Shaping a nanobody for a halobacterial YcfA family protein

This site on a YcfA family protein from Halobacteria poses a mixed chemical problem. Oily side chains favor burial, yet they lie among charged groups and exposed backbone that need polar partners when water is displaced. All structures and effects on binding described here come from prediction, not from experiment.

The target: MGRRRYSGEDVRKVLVNHGPFYVDRIRGDHYILRWEPPADHDSSSRTVPVPDHDDLSTGTLRAIGEQAGMKDFQAFLDWLDRNS

The starting nanobody: EVQLQASGGGFVQPGGSLRLSCAASGYTSSSDAVGWFRQAPGKEREFVSAIFIIIDGVTYYADSVKGRFTISRDNSKNTVYLQMNSLRAEDTATYYCAPLSGIKLRGRVDSIGYWGQGTQVTVSS

Structure prediction before any mutation:
């Protein structure tokens, strides 16, 4: 019954390669990912800090998913699993 | 895979508008996105637009349709729409919708294996 491990590198690569985000900058041990909605949208841009750690906690993964705009946490994990 | 049905095509004059619909026969939580593609006679099928199902508010457009087409969805009806405005003769094509999973949306035209019948859009004077 082991939890799958999710590294910051894996999460970052999925968000960038399979999602709409790009690496805006690196700050300390975090990659700061961003997405800007199209100009005619009413949505705000999103900023998603991703720690460059080998084994992200469940709490950190939840925060990343929420900041990215994922529908729910399980959907986020499933997405990571099929694209890692 | 989910069966997607495109509808709403028709005949329209240049400058006109149409709204296409892409309805799933059932909900699909395994699809990352839904994409619209089109194929004119004698040409290869090309990407038009996509919307993420799994991430709120994320859309993509081919350069040729930016500013004229708008993709949207209604989760309560399990339906994705393509609003096409300022239509031009070169938009004439059969339009298809398909589920997308994984990836480089612009590059994954053939991975679904089945395109369905599509809906014809004809823009002519």
């Amino acid at each position: 019954m082991g939890r799958r491990r999710y590294s910051g590198e894996d999460v970052r690569k999925v968000l960038v390669n399979h999602g709409p985000f790009y690496v805006d900058r690196i700050r300390g041990d975090h990659y700061i990912l961003r997405w800007e909605p199209p100009a005619d949208h009413d949505s705000s841009s999103r900023t998603v800090p991703v720690p460059d750690h080998d084994d992200l906690s469940t709490g950190t993964l939840r925060a990343i998913g929420e900041q990215a705009g994922m529908k729910d946490f399980q959907a986020f994990l499933d997405w990571l699993d099929r694209n890692s | 895979e989910v069966q997607l049905q495109a509808s709403g095509g028709g005949f329209v004059q240049p400058g006109g508008s149409l709204r296409l619909s892409c309805a799933a026969s059932g909900y699909t939580s395994s699809s990352d996105a839904v994409g619209w593609f089109r194929q004119a006679p004698g040409k290869e099928r090309e990407f038009v637009s996509a919307i993420f199902i799994i991430i709120d508010g994320v859309t993509y457009y081919a350069d040729s349709v930016k500013g004229r087409f708008t993709i949207s969805r209604d989760n309560s009806k399990n339906t994705v729409y393509l609003q096409m405005n300022s239509l031009r003769a070169e938009d004439t094509a059969t339009y298809y919708c398909a589920p997308l999973s994984g990836i480089k949306l612009r590059g994954r035209v053939d991975s679904i294996g089945y395109w369905g019948q599509g809906t014809q859009v004809t823009v002519s004077s």

Numbering runs sequentially along each chain, not by an antibody scheme. Initially, the binder's CDR2 loop rests on target P20, W35, M70, A75 and W79, while binder D32 forms a salt bridge with target R82. Each variant is compared with the parent sequence, the best design so far.

We begin with Y to F at position 27 and V to L at position 58. Binder Y27 has no steady contact, while V58 rests on target P20 and W35. Is the pair harmful or helpful? Very harmful, the prediction says. No reliable pose emerges; leucine may fit poorly there, but either substitution could be responsible.

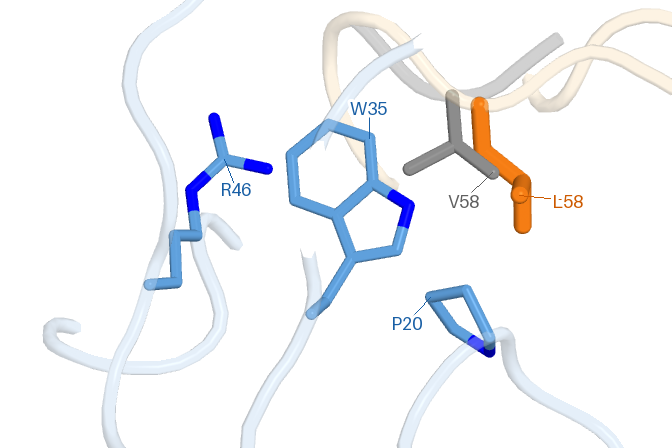
V to L at position 58 near target P20, W35 and R46, with the old side chain gray, the new one orange and target residues blue. These views use one predicted model apiece and draw its polar contacts as dashes; the text counts only contacts that most of the models share.

Take G to D at position 57, which grazes target W35, H41 and R46, with V to P at neighboring position 58. True or false: this costs predicted binding? True, binding is lost. The placement becomes uncertain, perhaps because proline restricts the loop's backbone.

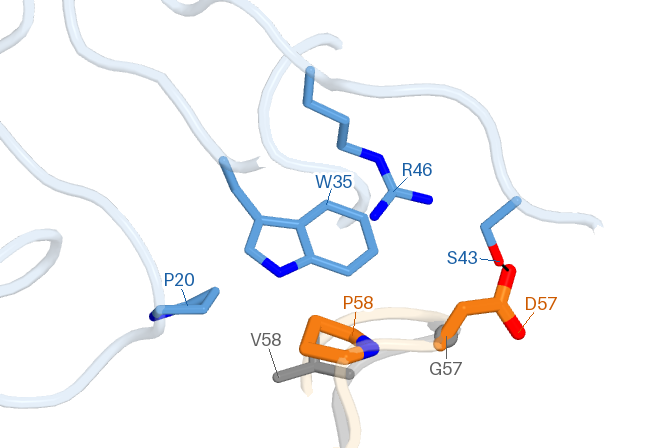
G to D at position 57 and V to P at position 58, near target P20, W35 and R46.

Binder I53 only brushes target K71. Does I to D at position 53 make a poorer binder? Yes, a poorer one is predicted. No dependable pose forms despite the nearby opposite charge, so isoleucine may be supporting the loop itself.

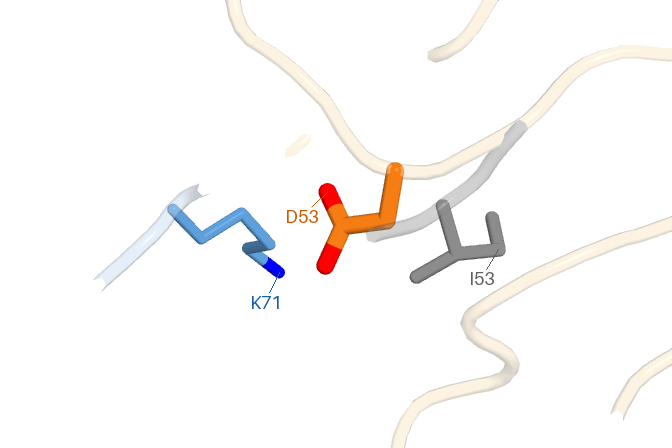
I to D at position 53, overlaid on the parent's pose near target K71.

Binder F52 lies against target G19, and G102 skims target H18 and N83. Should F to I at position 52 with G to L at position 102 count as a gain of binding? No, it loses predicted binding. Without a trustworthy pose, there are no contacts to explain why.

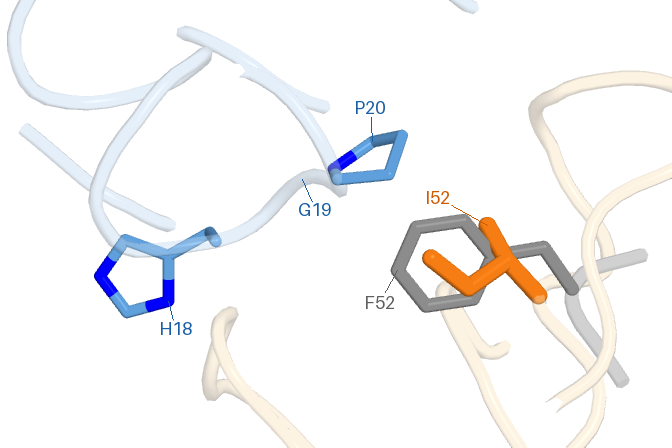
F to I at position 52, near target H18, G19 and P20.

Consider G to F at position 57 with G to A at position 102, replacing both lightly touching glycines. Harmful or helpful? Neither, by prediction, so the parent sequence stays. F57 covers target W35, R46 and G69 and hydrogen-bonds through its backbone to H41, while A102 meets target H18. Lost hydrogen bonds to target K71 and R46 may cancel these gains.

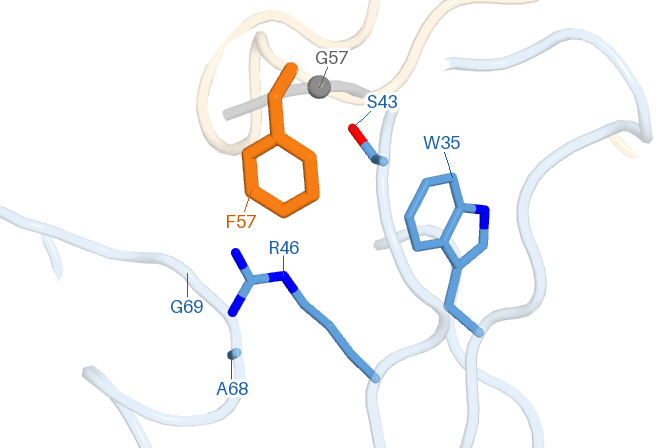
G to F at position 57, near target W35, R46 and G69.

Next, F to R at position 52, over target G19, accompanies I to P at position 103, which grazes target H18. True or false: predicted binding suffers? True, and severely. No credible pose remains. A buried charge or a proline-distorted CDR3 could be at fault.

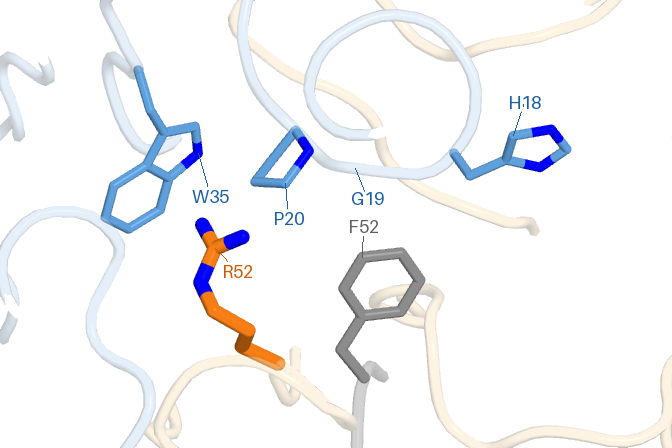
F to R at position 52, near target H18, G19 and P20.

Binder Y27 lacks a steady partner, and S30 scarcely reaches target R82. Do Y to P at position 27 and S to W at position 30 give a poorer binder? No, an equivalent one is predicted, and it is not kept. Neither residue adds contact, though binder K104 reaches target V16 and N17. These peripheral positions seem tolerant.

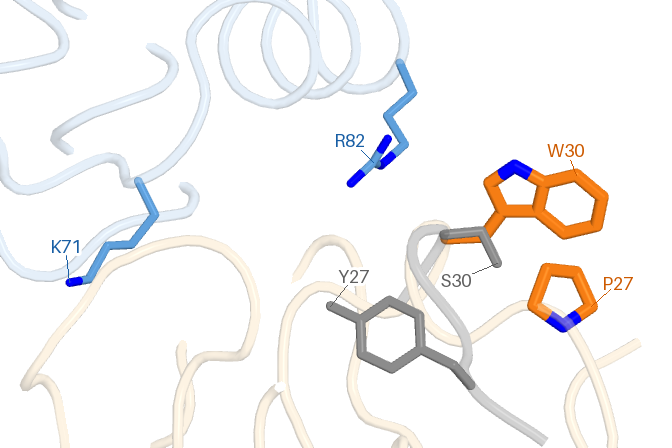
Y to P at position 27 and S to W at position 30, with target K71 and R82.

Now F to W at position 52, by target G19, joins G to Y at position 57, by target W35, H41 and R46. Is this a gain-of-binding variant? No, modelled binding falls. The pose is unresolved, and the larger rings may crowd the loop.

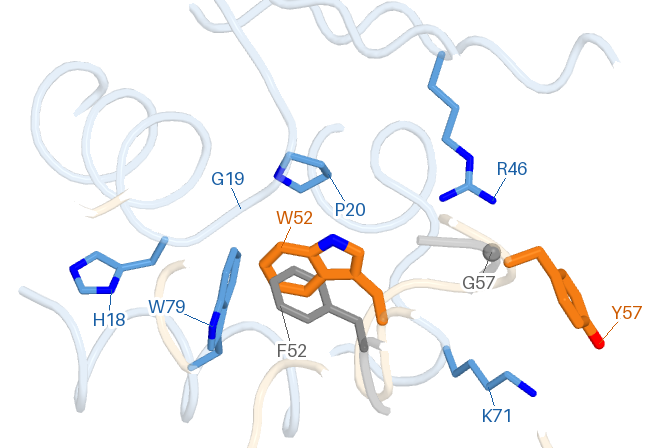
F to W at position 52 and G to Y at position 57, near target G19, P20 and R46.

Try G to N at both positions 57 and 102, where the glycines skim target H41 and H18, among others. Is that harmful or helpful? Helpful, the prediction suggests, and this becomes the parent sequence. The N57 backbone hydrogen-bonds to target H41, N102 to target H18, and binder K104 to the backbone of target G19. Modest polar residues plausibly suit these edges, though their shares cannot be separated.

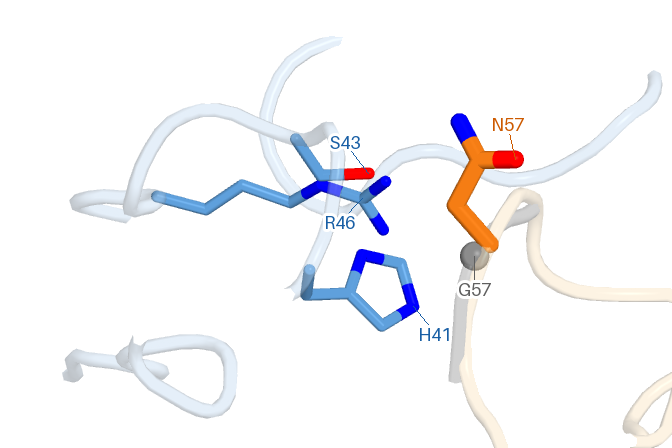
G to N at position 57, near target H41, S43 and R46.

In this parent, binder F52 rests on target G19 and P20. True or false: F to H at position 52 costs binding? False; predicted binding rises greatly, and the substitution is kept. H52 hydrogen-bonds to the backbone of target H18 and lies against W79, while binder D32 also bonds to H18. Histidine probably succeeds by combining a compact ring with a polar partner for the backbone.

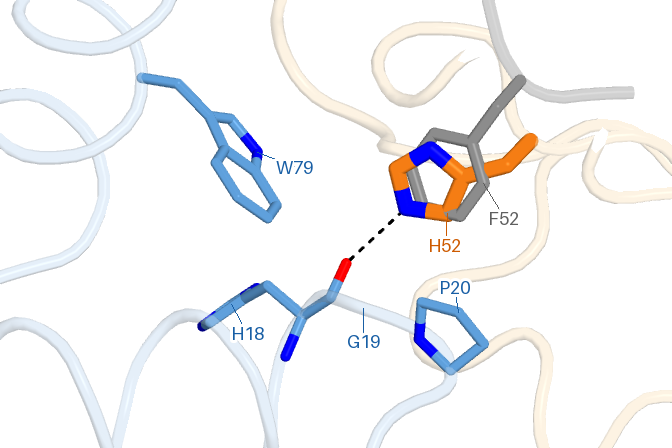
F to H at position 52, near target H18, G19 and W79.

Binder S31 has no steady contact, while I55 touches target G69, M70 and W79. Do S to I at position 31 and I to L at position 55 make a poorer binder? No, a better one is predicted, and both carry forward. The I31 backbone bonds to target R82. L55 spans target P20, A68, M70 and W79, and binder I54 settles against target A75 and F76. Leucine may fill this oily patch better, though it is not tested alone.

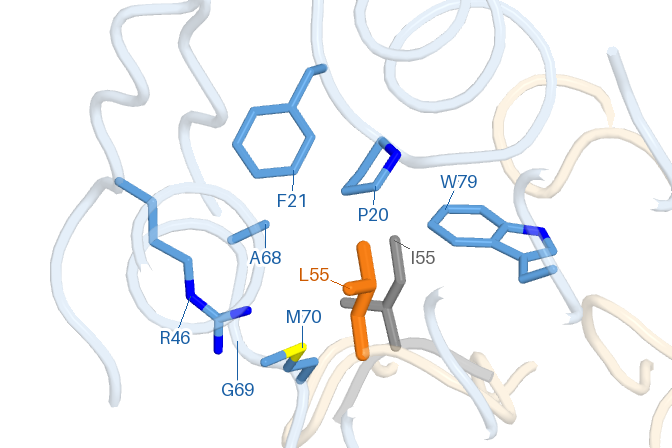
I to L at position 55, near target P20, A68, M70 and W79.

Binder N57 bonds to target H41, while K104 bonds to the backbone of target V16 and F21 and touches P20. Should N to Y at position 57 with K to E at position 104 count as a gain? No, computed binding declines. Y57 adds contacts with target W35, R46, A68 and G69, but E104 loses its hold and the pose shifts. Glutamate cannot donate hydrogen bonds to backbone carbonyls as lysine can, which may explain the loss.

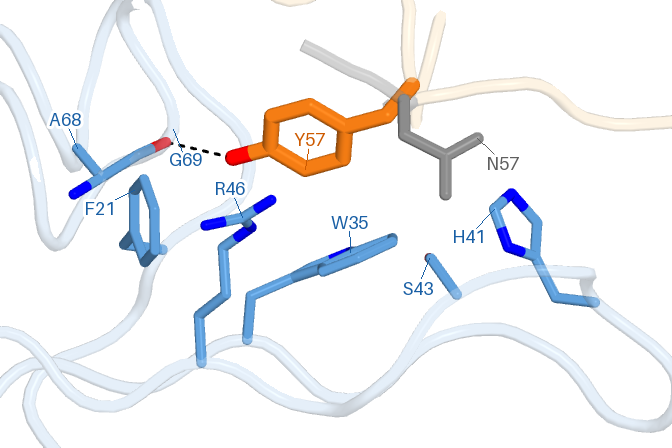
N to Y at position 57, near target W35, H41 and R46.

Binder N102 now hydrogen-bonds to the backbone of target N17. Is N to S at position 102 harmful or helpful? Neither, in the prediction, so asparagine stays. Serine keeps that bond and touches target H18, suggesting that either small polar residue serves.

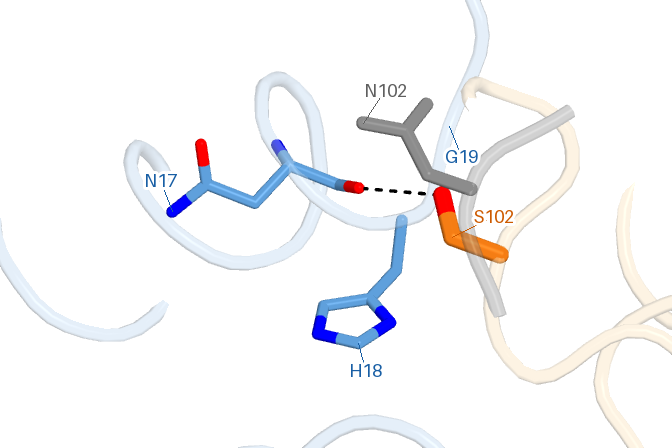
N to S at position 102, near target N17, H18 and G19.

Binder I54 nestles against target A75, F76 and W79. True or false: I to T at position 54 weakens predicted binding? True. Threonine touches target M70 and W79 and bonds to R82, but leaves A75 and F76, and binder D32 loses its salt bridge. The new hydrogen bond seems poor compensation.

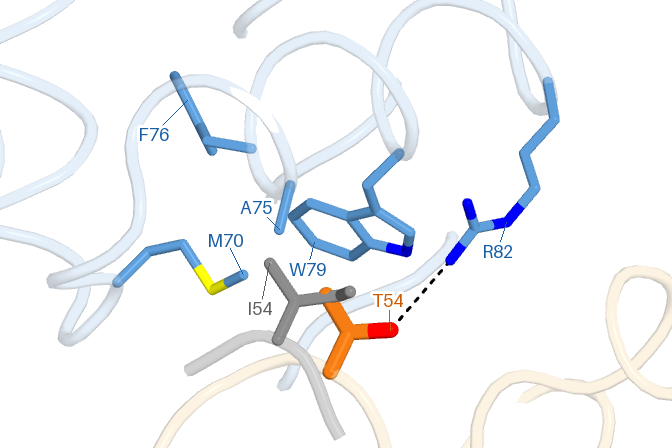
I to T at position 54, near target F76, W79 and R82.

Binder H52 engages target H18 and W79, while D56 engages target R46, G69 and K71. Do H to S at position 52 and D to E at position 56 give a poorer binder? Yes, by prediction. E56 preserves the contacts, but S52 holds nothing steadily, which points to the missing histidine.

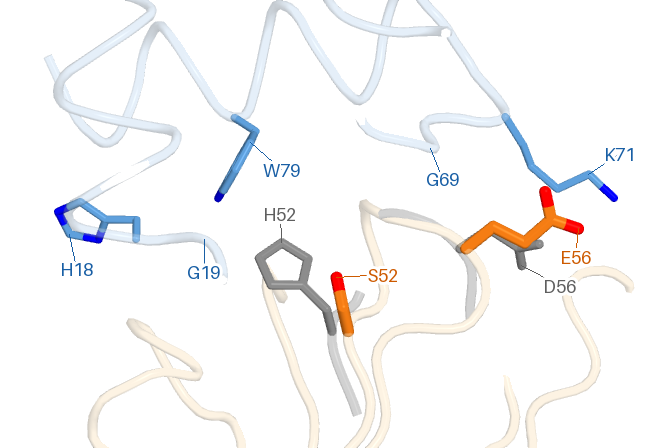
H to S at position 52 and D to E at position 56, near target H18, G69, K71 and W79.

Pair D to E at position 56, beside target R46, G69 and K71, with T to L at position 28, which has no steady contact. Is this a gain-of-binding variant? Yes, it gains predicted binding and is kept. E56 retains its backbone bonds and adds packing against target G69, while the binder's S30 backbone bonds to target R82. L28 finds no partner but could act indirectly, so credit remains uncertain.

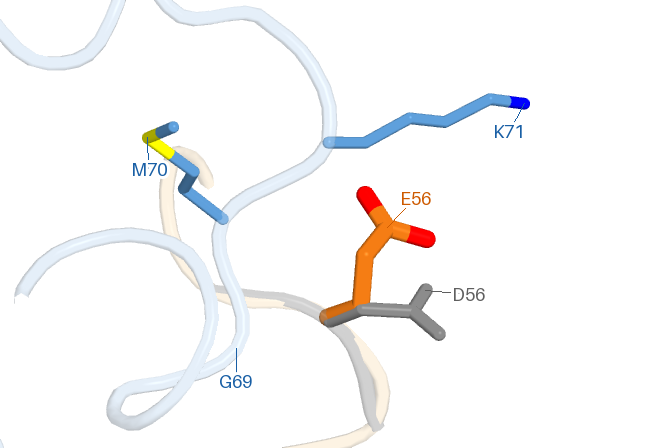
D to E at position 56, near target G69, M70 and K71.

This variant is the best overall, with a confidently modelled interface and far better predicted binding than the starting nanobody.

Its sequence: EVQLQASGGGFVQPGGSLRLSCAASGYLSSIDAVGWFRQAPGKEREFVSAIHIILENVTYYADSVKGRFTISRDNSKNTVYLQMNSLRAEDTATYYCAPLSNIKLRGRVDSIGYWGQGTQVTVSS

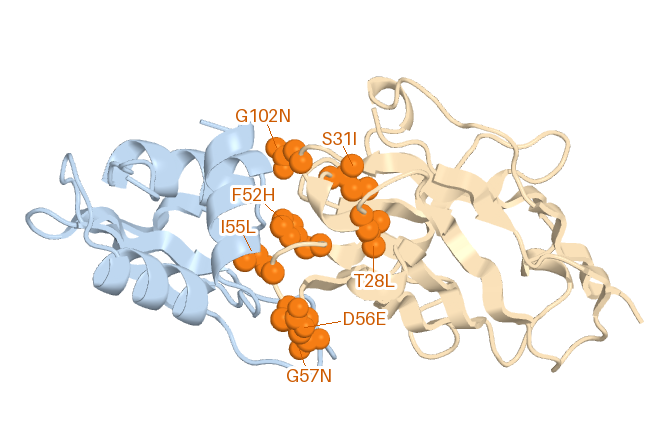
The final complex, with the target pale blue, the binder pale orange and changed side chains as orange spheres.

The predictions favor a hydrophobic center with polar edges. Binder I54, L55 and V58 cover the target's P20, W35, M70, F76 and W79. Histidine at binder position 52, the clearest single gain, joins the backbone of target H18 to the W79 ring. Around them, the models favor D32 and the CDR1 backbone facing target R82, an acidic residue at 56 near target K71, a small polar residue at 102, and lysine at 104 for the target's backbone.

They argue against polar replacements at binder positions 53 and 54. More tentatively, since these came in pairs, avoid replacing H52 or V58, placing proline at 103, or reversing the charge at 104. Aromatic rings at 57 can add contacts, but no variant carrying one improves predicted binding.